# Designing an antibody Fv against a bacterial PadR-family regulator

The target is a bacterial DNA-binding transcriptional regulator of the PadR family, or possibly one domain of it: MENKILRKLFLGFIHIHILYHADKEGIYGSWMLEELKGHGYDISAGTLYPILHQMEKDGLLYKKEIKVEGHIRKYYGATGQGVEVMKEARVKAYELFKEIK

The starting binder is an antibody Fv: VH: QVQLVESGGGVVQPGRSLRLSCAASGFTFRRTFMHWVRQAPGKGLEWVAVIGPGGNLISYIESVKGRFTISRDNSKNTLYLQMNSLRVEDTAVYYCALEMFVSDYRTYNWGQGTLVTVSS VL: DVVMTQSPLSLAVTLGQPASISCRSTQSLESSYLSDYVNWFQQRPGQSPRRLIYKASNRDSGVPDRFSGSESGTDFTLKISRVEAEDVGLYYCMQTYFIPSTFGQGTKVEIK

This is the structural model for those sequences.
């Protein structure tokens, strides 16, 4: 049985990973799923894309739509507010790491 | 201060190539969408191409696909447009433009432009 | 592609009188998304474009308060409350939410 507290924590970490990559290079296509799996998160498209949508509605990401070979694809970048949230989260993560190590 | 300086324009014959450069300073270049916009003499503004912050998300207007290549070097804060197989209708002033989406400062800024003349 | 249609394409205005330029998008998405990416530019004769309005209604730094922008659905409006001689030039709306990005055709403002 999956531990509920770890699941909540890992979803929180995923949000920070999203902000980082959205700020660094933007989130376009399915590569974000592969990136998260590379960090050991087992996340589906059905979980990731609703998170991106909600973060955009919360003002942490901005969205553009790009036409590629007749298809509309979504791009997410970090807003200024998203970058500030990521910086605050980085401070808290560092404080936590220092305390529990 | 935001600065965009285009270079590389000139007079060339149809079928030849030119490479435009845009040197950028005064902002976080890697966080921007960079655009090329052109204006033929006496005509309106026409968007040409875009490249996303990571060098991905490249798109062109149909009339330049296969002939023009947009690229960026984030380590040098420079945007490029490689223009191959130039045609008379590509004659225009080419503007470098940045688009940045931040809470405190929102910008869509233009360079001074560089003239490309394609004539026989 | 999203088309931005400006009206009128040419406008002759008496000094001190108001001017109004409209821009309509063919894409009927939620207006809050589109309007966040709508800009108005001014291009004076012989100059590069400069931004007047961003996010459909926000004046850029240094833009006189006689310029204002508004939106209603997919319709966007630029107003000049009292036209001055320095306002002569071309005016463009632009959207950057959808890629390819698109400009309106431009509106030429002249003093009659």

## The site

The Fv sits on a strand of the target running from Y62 to K67 and reaches the neighboring Y75, Y28, D23 and E56. Its heavy chain (HC) covers Y62, I66 and Y75, while its light chain (LC) runs along K63 to K67. Binder residues carry an HC or LC label, unlabeled residues belong to the target, and numbering is sequential along each chain. All structures and affinity outcomes here are computed, and none has been checked by experiment. Each design is made from the best design so far and compared with it.

## Along the K63 to K67 strand

The first design makes the edit HC E99->D in CDR-H3, where the glutamate forms a salt bridge with K64. The edit is expected to reduce affinity and is dropped. Aspartate still pairs with K64, but LC Y33 loses contact with K63. Being one carbon shorter, it may hold the lysine only at the cost of a small shift elsewhere.

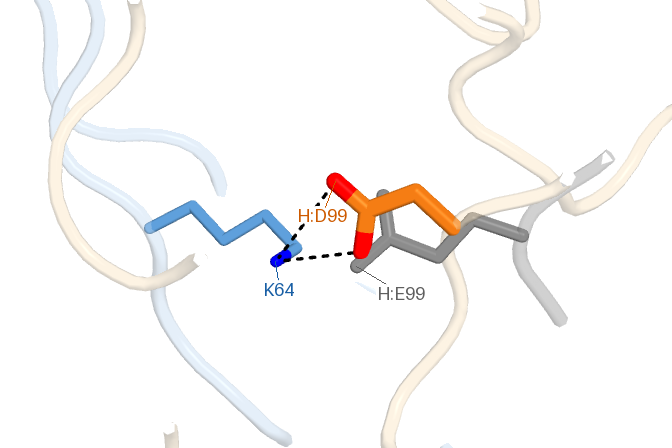
HC E99->D beside K64, with the old side chain in gray, the new one in orange and the target in blue. Here and below, any dashes link polar atoms that lie close in one sampled model; the description keeps to bonds found in a majority of the models.

In CDR-L1, LC Y37 hydrogen bonds to the backbone of K63, and the next edit is LC Y37->Q. Predicted affinity falls, so tyrosine stays. Glutamine makes no lasting contact with the target. LC Y33 also lets go of K63, and LC Y97 loses its backbone hydrogen bond with E65. Although an amide can donate a hydrogen bond, this one probably lacks the reach of the tyrosine hydroxyl.

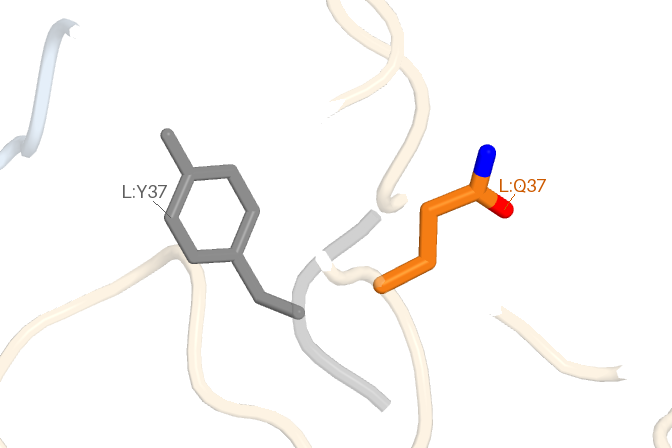
LC Y37->Q, with the old binder overlaid on the new pose and no target residue near enough to draw.

LC I99->R changes a CDR-L3 residue whose backbone hydrogen bonds to the backbones of E65 and K67 and whose side chain rests on I66. A large reduction in affinity is expected, and the edit is discarded. The complex can no longer be modelled reliably, so the arginine's contacts are unknown. A long, charged side chain plausibly fits poorly against nonpolar I66, between K64 and K67, and may disrupt the backbone pairing.

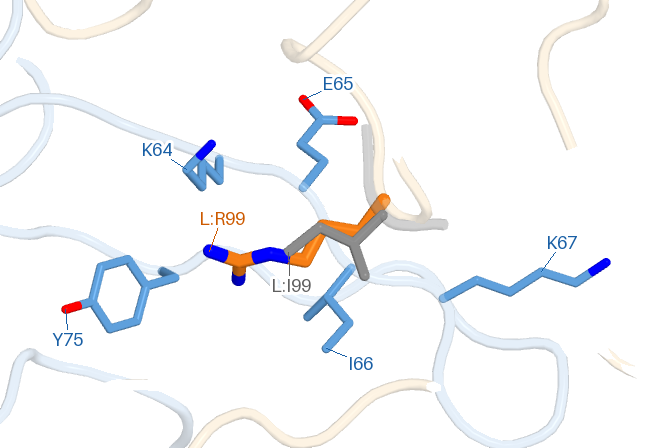
LC I99->R overlaid on the earlier design's pose, with K64, E65, I66, K67 and Y75.

## The aromatic patch and the E25 loop

HC F33, in CDR-H1, lies against Y62, K64 and Y75. The edit HC F33->W is expected to enhance affinity, and this becomes the best design so far. Tryptophan keeps those contacts, extends to I66 and adds a hydrogen bond to Y62. The larger ring likely covers more of this mostly nonpolar patch, and the indole NH offers a donor that phenylalanine lacks.

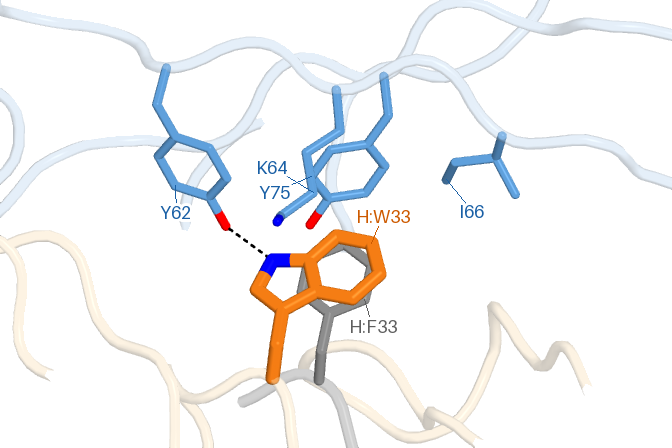
HC F33->W among Y62, K64, I66 and Y75.

Next comes HC N56->P in CDR-H2, replacing an asparagine that hydrogen bonds to the backbone of E25. Expected affinity hardly moves, and asparagine is retained. Proline gives up the bond and only grazes Y28. Either the bond is worth little or a stiffer loop makes up for it.

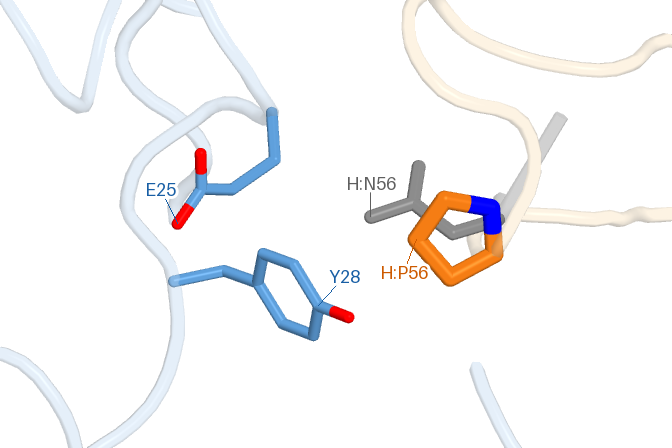
HC N56->P near E25 and Y28.

## From E56 and K63 to G80 and Q81

One design combines LC Y33->D in CDR-L1 with LC Y97->W in CDR-L3. LC Y33 contacts E56 and K63, while LC Y97 lies along K63, K64 and E65, bonding to E65 through both backbone and side chain. Together the edits are expected to reduce affinity, and neither is kept. The aspartate gains a salt bridge with K63 but sits near the equally negative E56. The tryptophan preserves the backbone bond to E65 while losing the other hydrogen bond and the packing there. Repulsion, the looser hold on E65, or both could be responsible.

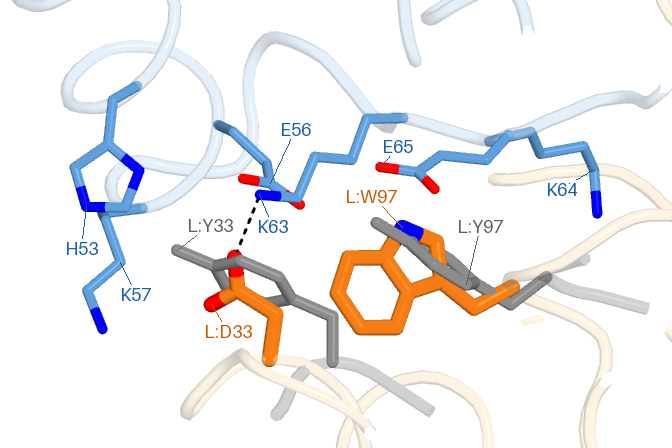
LC Y33->D and LC Y97->W, with H53, E56, K57, K63, K64 and E65.

Another pair is HC S103->D, at a CDR-H3 serine touching Q81, and LC F98->Y, at a CDR-L3 ring resting on E65. Affinity is predicted to stay about level, so both are set aside. The aspartate leaves Q81 and just brushes G80, while the tyrosine meets E65 much as phenylalanine does. Neither forms a new polar bond, which may explain the flat result.

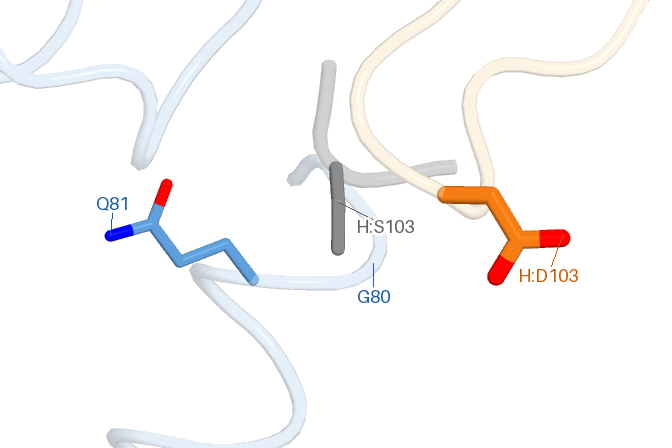
HC S103->D near G80 and Q81.

LC Y33->W alters the tyrosine against E56 and K63 on its own. No real change in affinity is expected, and the edit is not adopted. Tryptophan keeps both contacts and also reaches H53. Extra ring area seems to count for little on this polar surface.

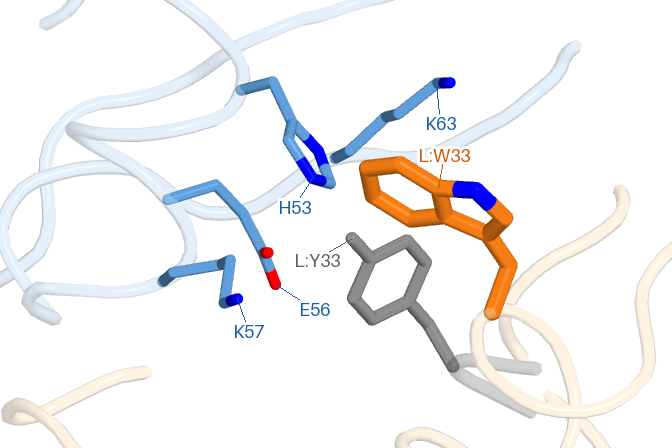
LC Y33->W with H53, E56, K57 and K63.

The same tyrosine, still touching E56 and K63, is then replaced through LC Y33->Q. Predicted affinity again holds steady, and tyrosine remains. Glutamine lies against E56 and hydrogen bonds to it, but loses K63. The position apparently accepts either a ring or a neutral polar group. That suggests the loss of this ring does not by itself explain the earlier double edit.

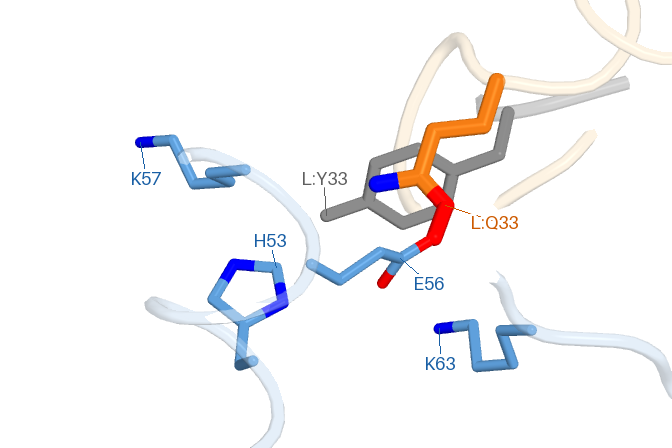
LC Y33->Q with H53, E56, K57 and K63.

In CDR-H3, HC V102 makes only glancing contact with G80. The edit HC V102->N leaves expected affinity essentially unchanged and is not carried forward. Asparagine skims T79 and G80, and HC W33 loses its contact with I66. Both valine and asparagine seem too short to engage the target much from here.

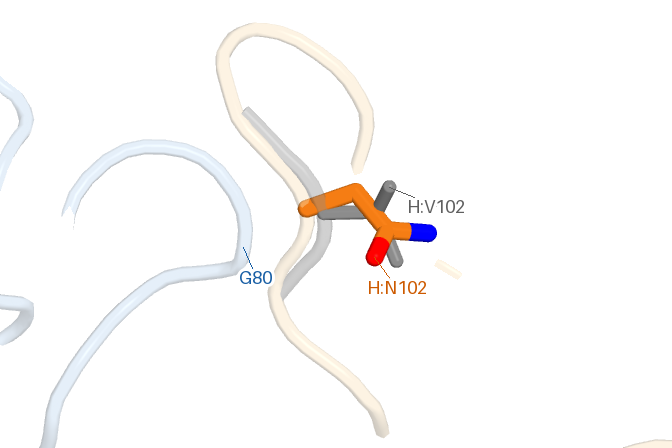
HC V102->N beside G80.

LC Y37->E revisits the tyrosine bonded to the K63 backbone. This design is expected to bind more weakly, and it is dropped. Glutamate makes only faint contact with K63 and K64 and forms a salt bridge with neither, although LC D1 picks one up with K67. Nearby opposite charge is apparently no substitute for a well-placed hydroxyl.

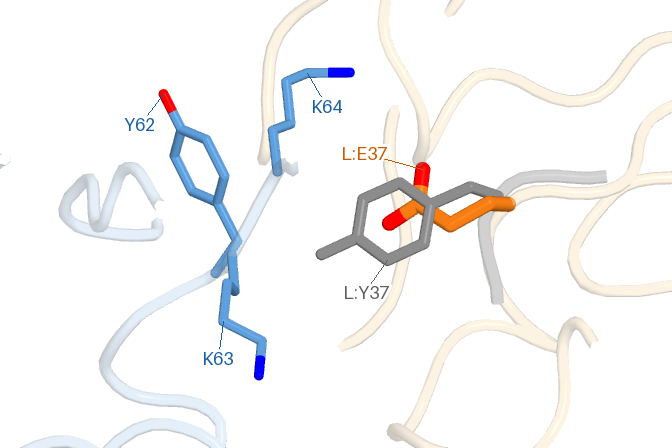
LC Y37->E with Y62, K63 and K64.

## Around D23, K63 and Y28

HC R30, in CDR-H1, forms a salt bridge with D23. With HC R30->Q, affinity is expected to be much the same, so arginine stays. Glutamine has no persistent contact with the target. The bridge may be cheap to lose because HC R31 also pairs with D23 in the starting design, and because surface ion pairs compete with water.

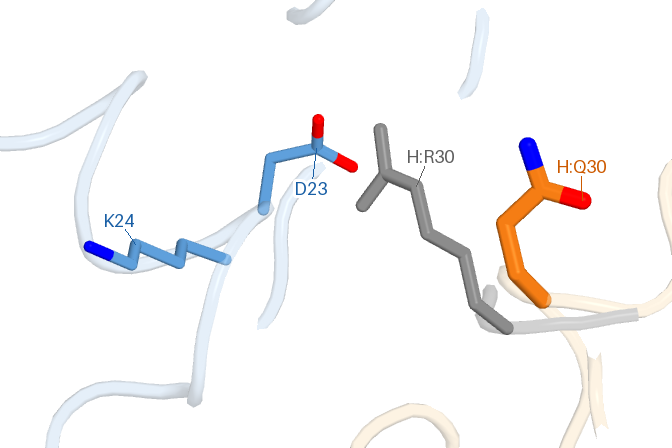
HC R30->Q near D23 and K24.

LC Y37->L puts an aliphatic side chain in place of the tyrosine that bonds to the K63 backbone. The expected effect is reduced affinity, and the edit is not kept. Leucine fails to engage the target. Elsewhere, HC S59 gains a hydrogen bond to the K67 backbone, and HC R106 comes near K64, another positive charge. Glutamine, glutamate and leucine all lose the bond to K63, which points to a need for tyrosine's long, rigid reach and its hydroxyl.

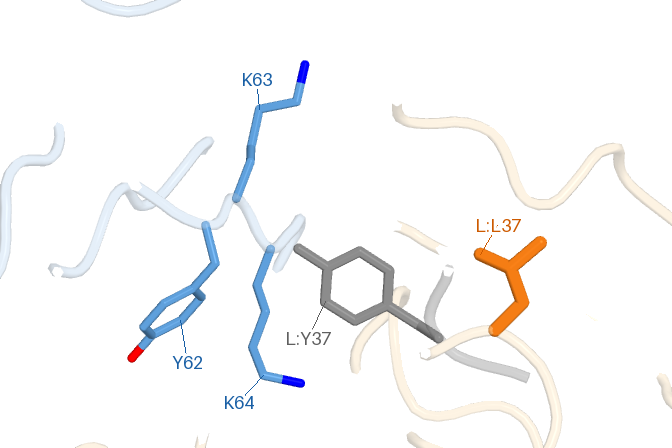
LC Y37->L with Y62, K63 and K64.

HC L57, in CDR-H2, nestles against Y28, I66 and Y75, and the edit is HC L57->N. It is expected to enhance affinity, making this the best design so far, with HC W33 and HC N57 both carried forward. Asparagine keeps leucine's contacts and adds a hydrogen bond to R73. LC D1 also pairs with K67, and LC Y37 settles against K63. Similar in size to leucine, asparagine probably fills the same space while giving the arginine at the patch's border an acceptor.

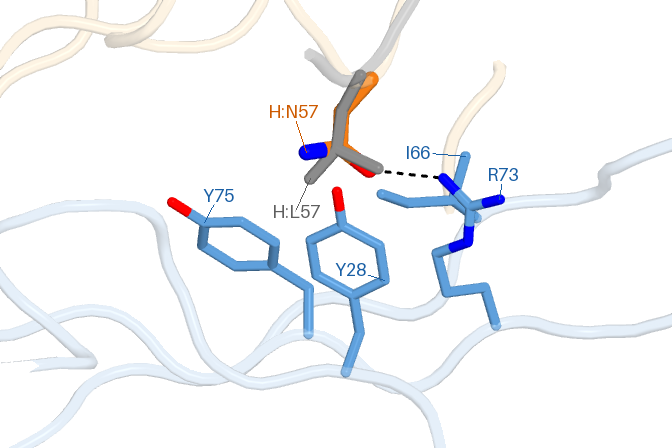
HC L57->N among Y28, I66, R73 and Y75.

## Around Y62, E65 and G80

HC F101->L edits a CDR-H3 residue that now lies against Y62 and K64 and shares a backbone hydrogen bond with G80. Affinity is expected to drop, so phenylalanine is kept. Leucine touches only Y62. HC N57 loses Y28 and LC Y37 loses its packing against K63, though LC Y33 gains a hydrogen bond to E56. The flat ring likely spans Y62 and K64 in a way leucine cannot, and may thereby hold the loop against G80.

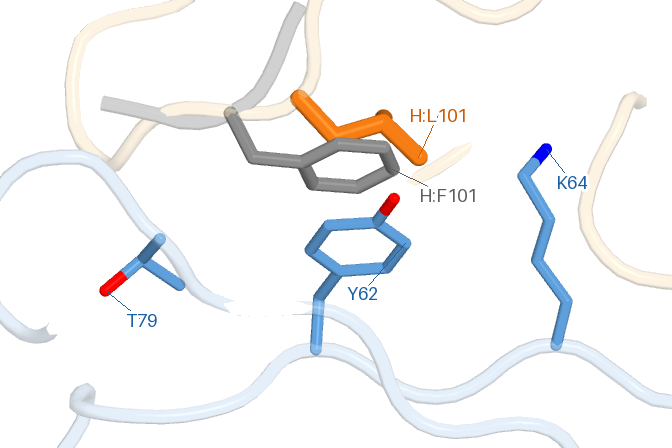
HC F101->L with Y62, K64 and T79.

The same substitution in CDR-L3, LC F98->L, replaces the ring resting on E65. Predicted affinity is about equal, and the edit is left out. Leucine still contacts E65. HC S103 gains a hydrogen bond to Q81 and LC Y33 engages E56 and K63 more fully, while LC Y37 loses its packing against K63. Modest nonpolar contact seems to be all this position supplies.

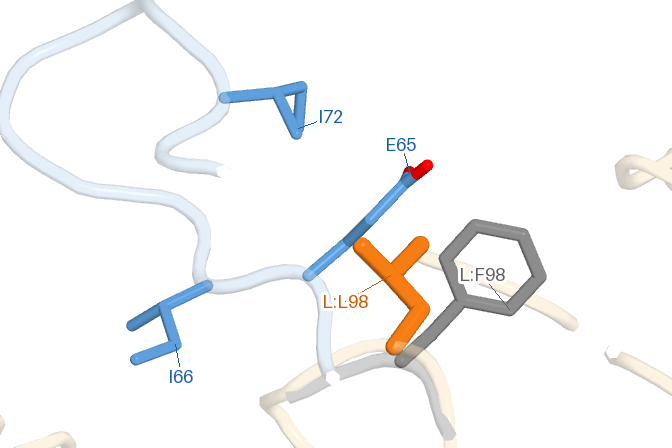
LC F98->L with E65, I66 and I72.

HC G52->T and HC V102->Y are made together. The CDR-H2 glycine has no regular contact with the target, and the CDR-H3 valine only grazes G80. The pair is expected to enhance affinity, and both edits are kept. Threonine now presses against Y75 and tyrosine against G80. HC N56 contacts Y28 and bonds to the E25 backbone, and HC S103 bonds to Q81, while LC Y37 again loses its packing against K63. Each larger side chain plausibly fills a gap, but neither is tested alone, so the credit cannot be divided.

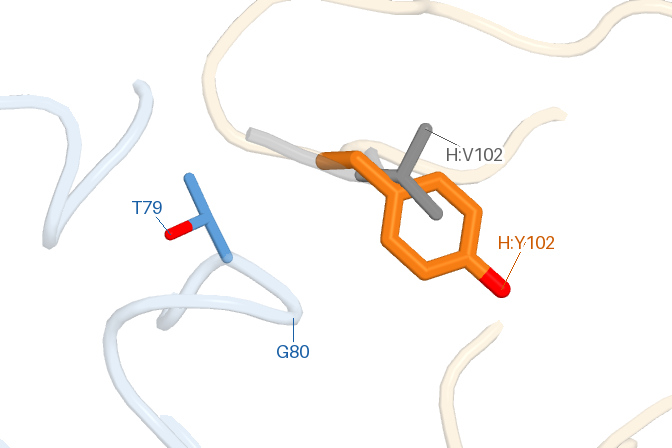
HC V102->Y beside T79 and G80.

## What the target wants

The best design overall carries HC F33->W, HC G52->T, HC L57->N and HC V102->Y. Its interface is modelled with confidence, and its expected affinity is far higher than that of the starting design.

Its sequence is: VH: QVQLVESGGGVVQPGRSLRLSCAASGFTFRRTWMHWVRQAPGKGLEWVAVITPGGNNISYIESVKGRFTISRDNSKNTLYLQMNSLRVEDTAVYYCALEMFYSDYRTYNWGQGTLVTVSS VL: DVVMTQSPLSLAVTLGQPASISCRSTQSLESSYLSDYVNWFQQRPGQSPRRLIYKASNRDSGVPDRFSGSESGTDFTLKISRVEAEDVGLYYCMQTYFIPSTFGQGTKVEIK

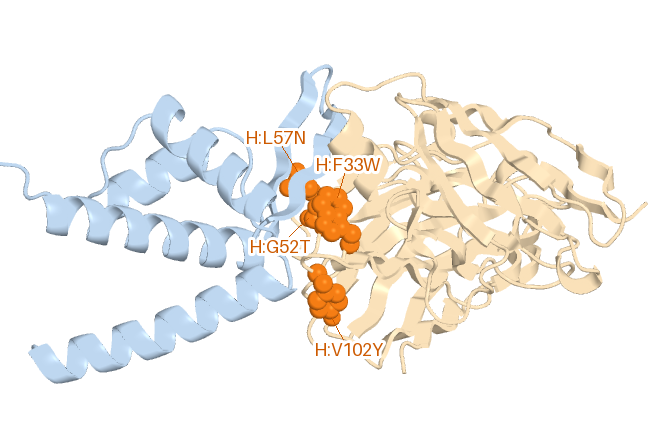
The whole final complex, with the target in pale blue, the binder in pale orange and the side chains that differ from the start as orange spheres.

The predictions favor a binder that follows the K63 to K67 strand and covers the patch formed by Y62, I66 and Y75. Along the strand, they favor a tyrosine at LC 37 to reach the K63 backbone, a glutamate at HC 99 for K64, and the nonpolar LC I99 against I66, with CDR-L3 pairing backbone to backbone. Over the patch, they favor a large ring with a hydrogen bond donor at HC 33, an aromatic ring at HC 101, and a compact polar side chain at HC 57 facing R73. Threonine at HC 52 and tyrosine at HC 102 are favored as a pair.

HC 30, HC 56, LC 33 and LC 98 look more tolerant of the substitutions tried singly. The predictions argue most strongly against arginine at LC 99. They also disfavor shortening HC E99, replacing the rings of LC Y37 or HC F101 with the smaller side chains tried, and combining aspartate at LC 33 with tryptophan at LC 97.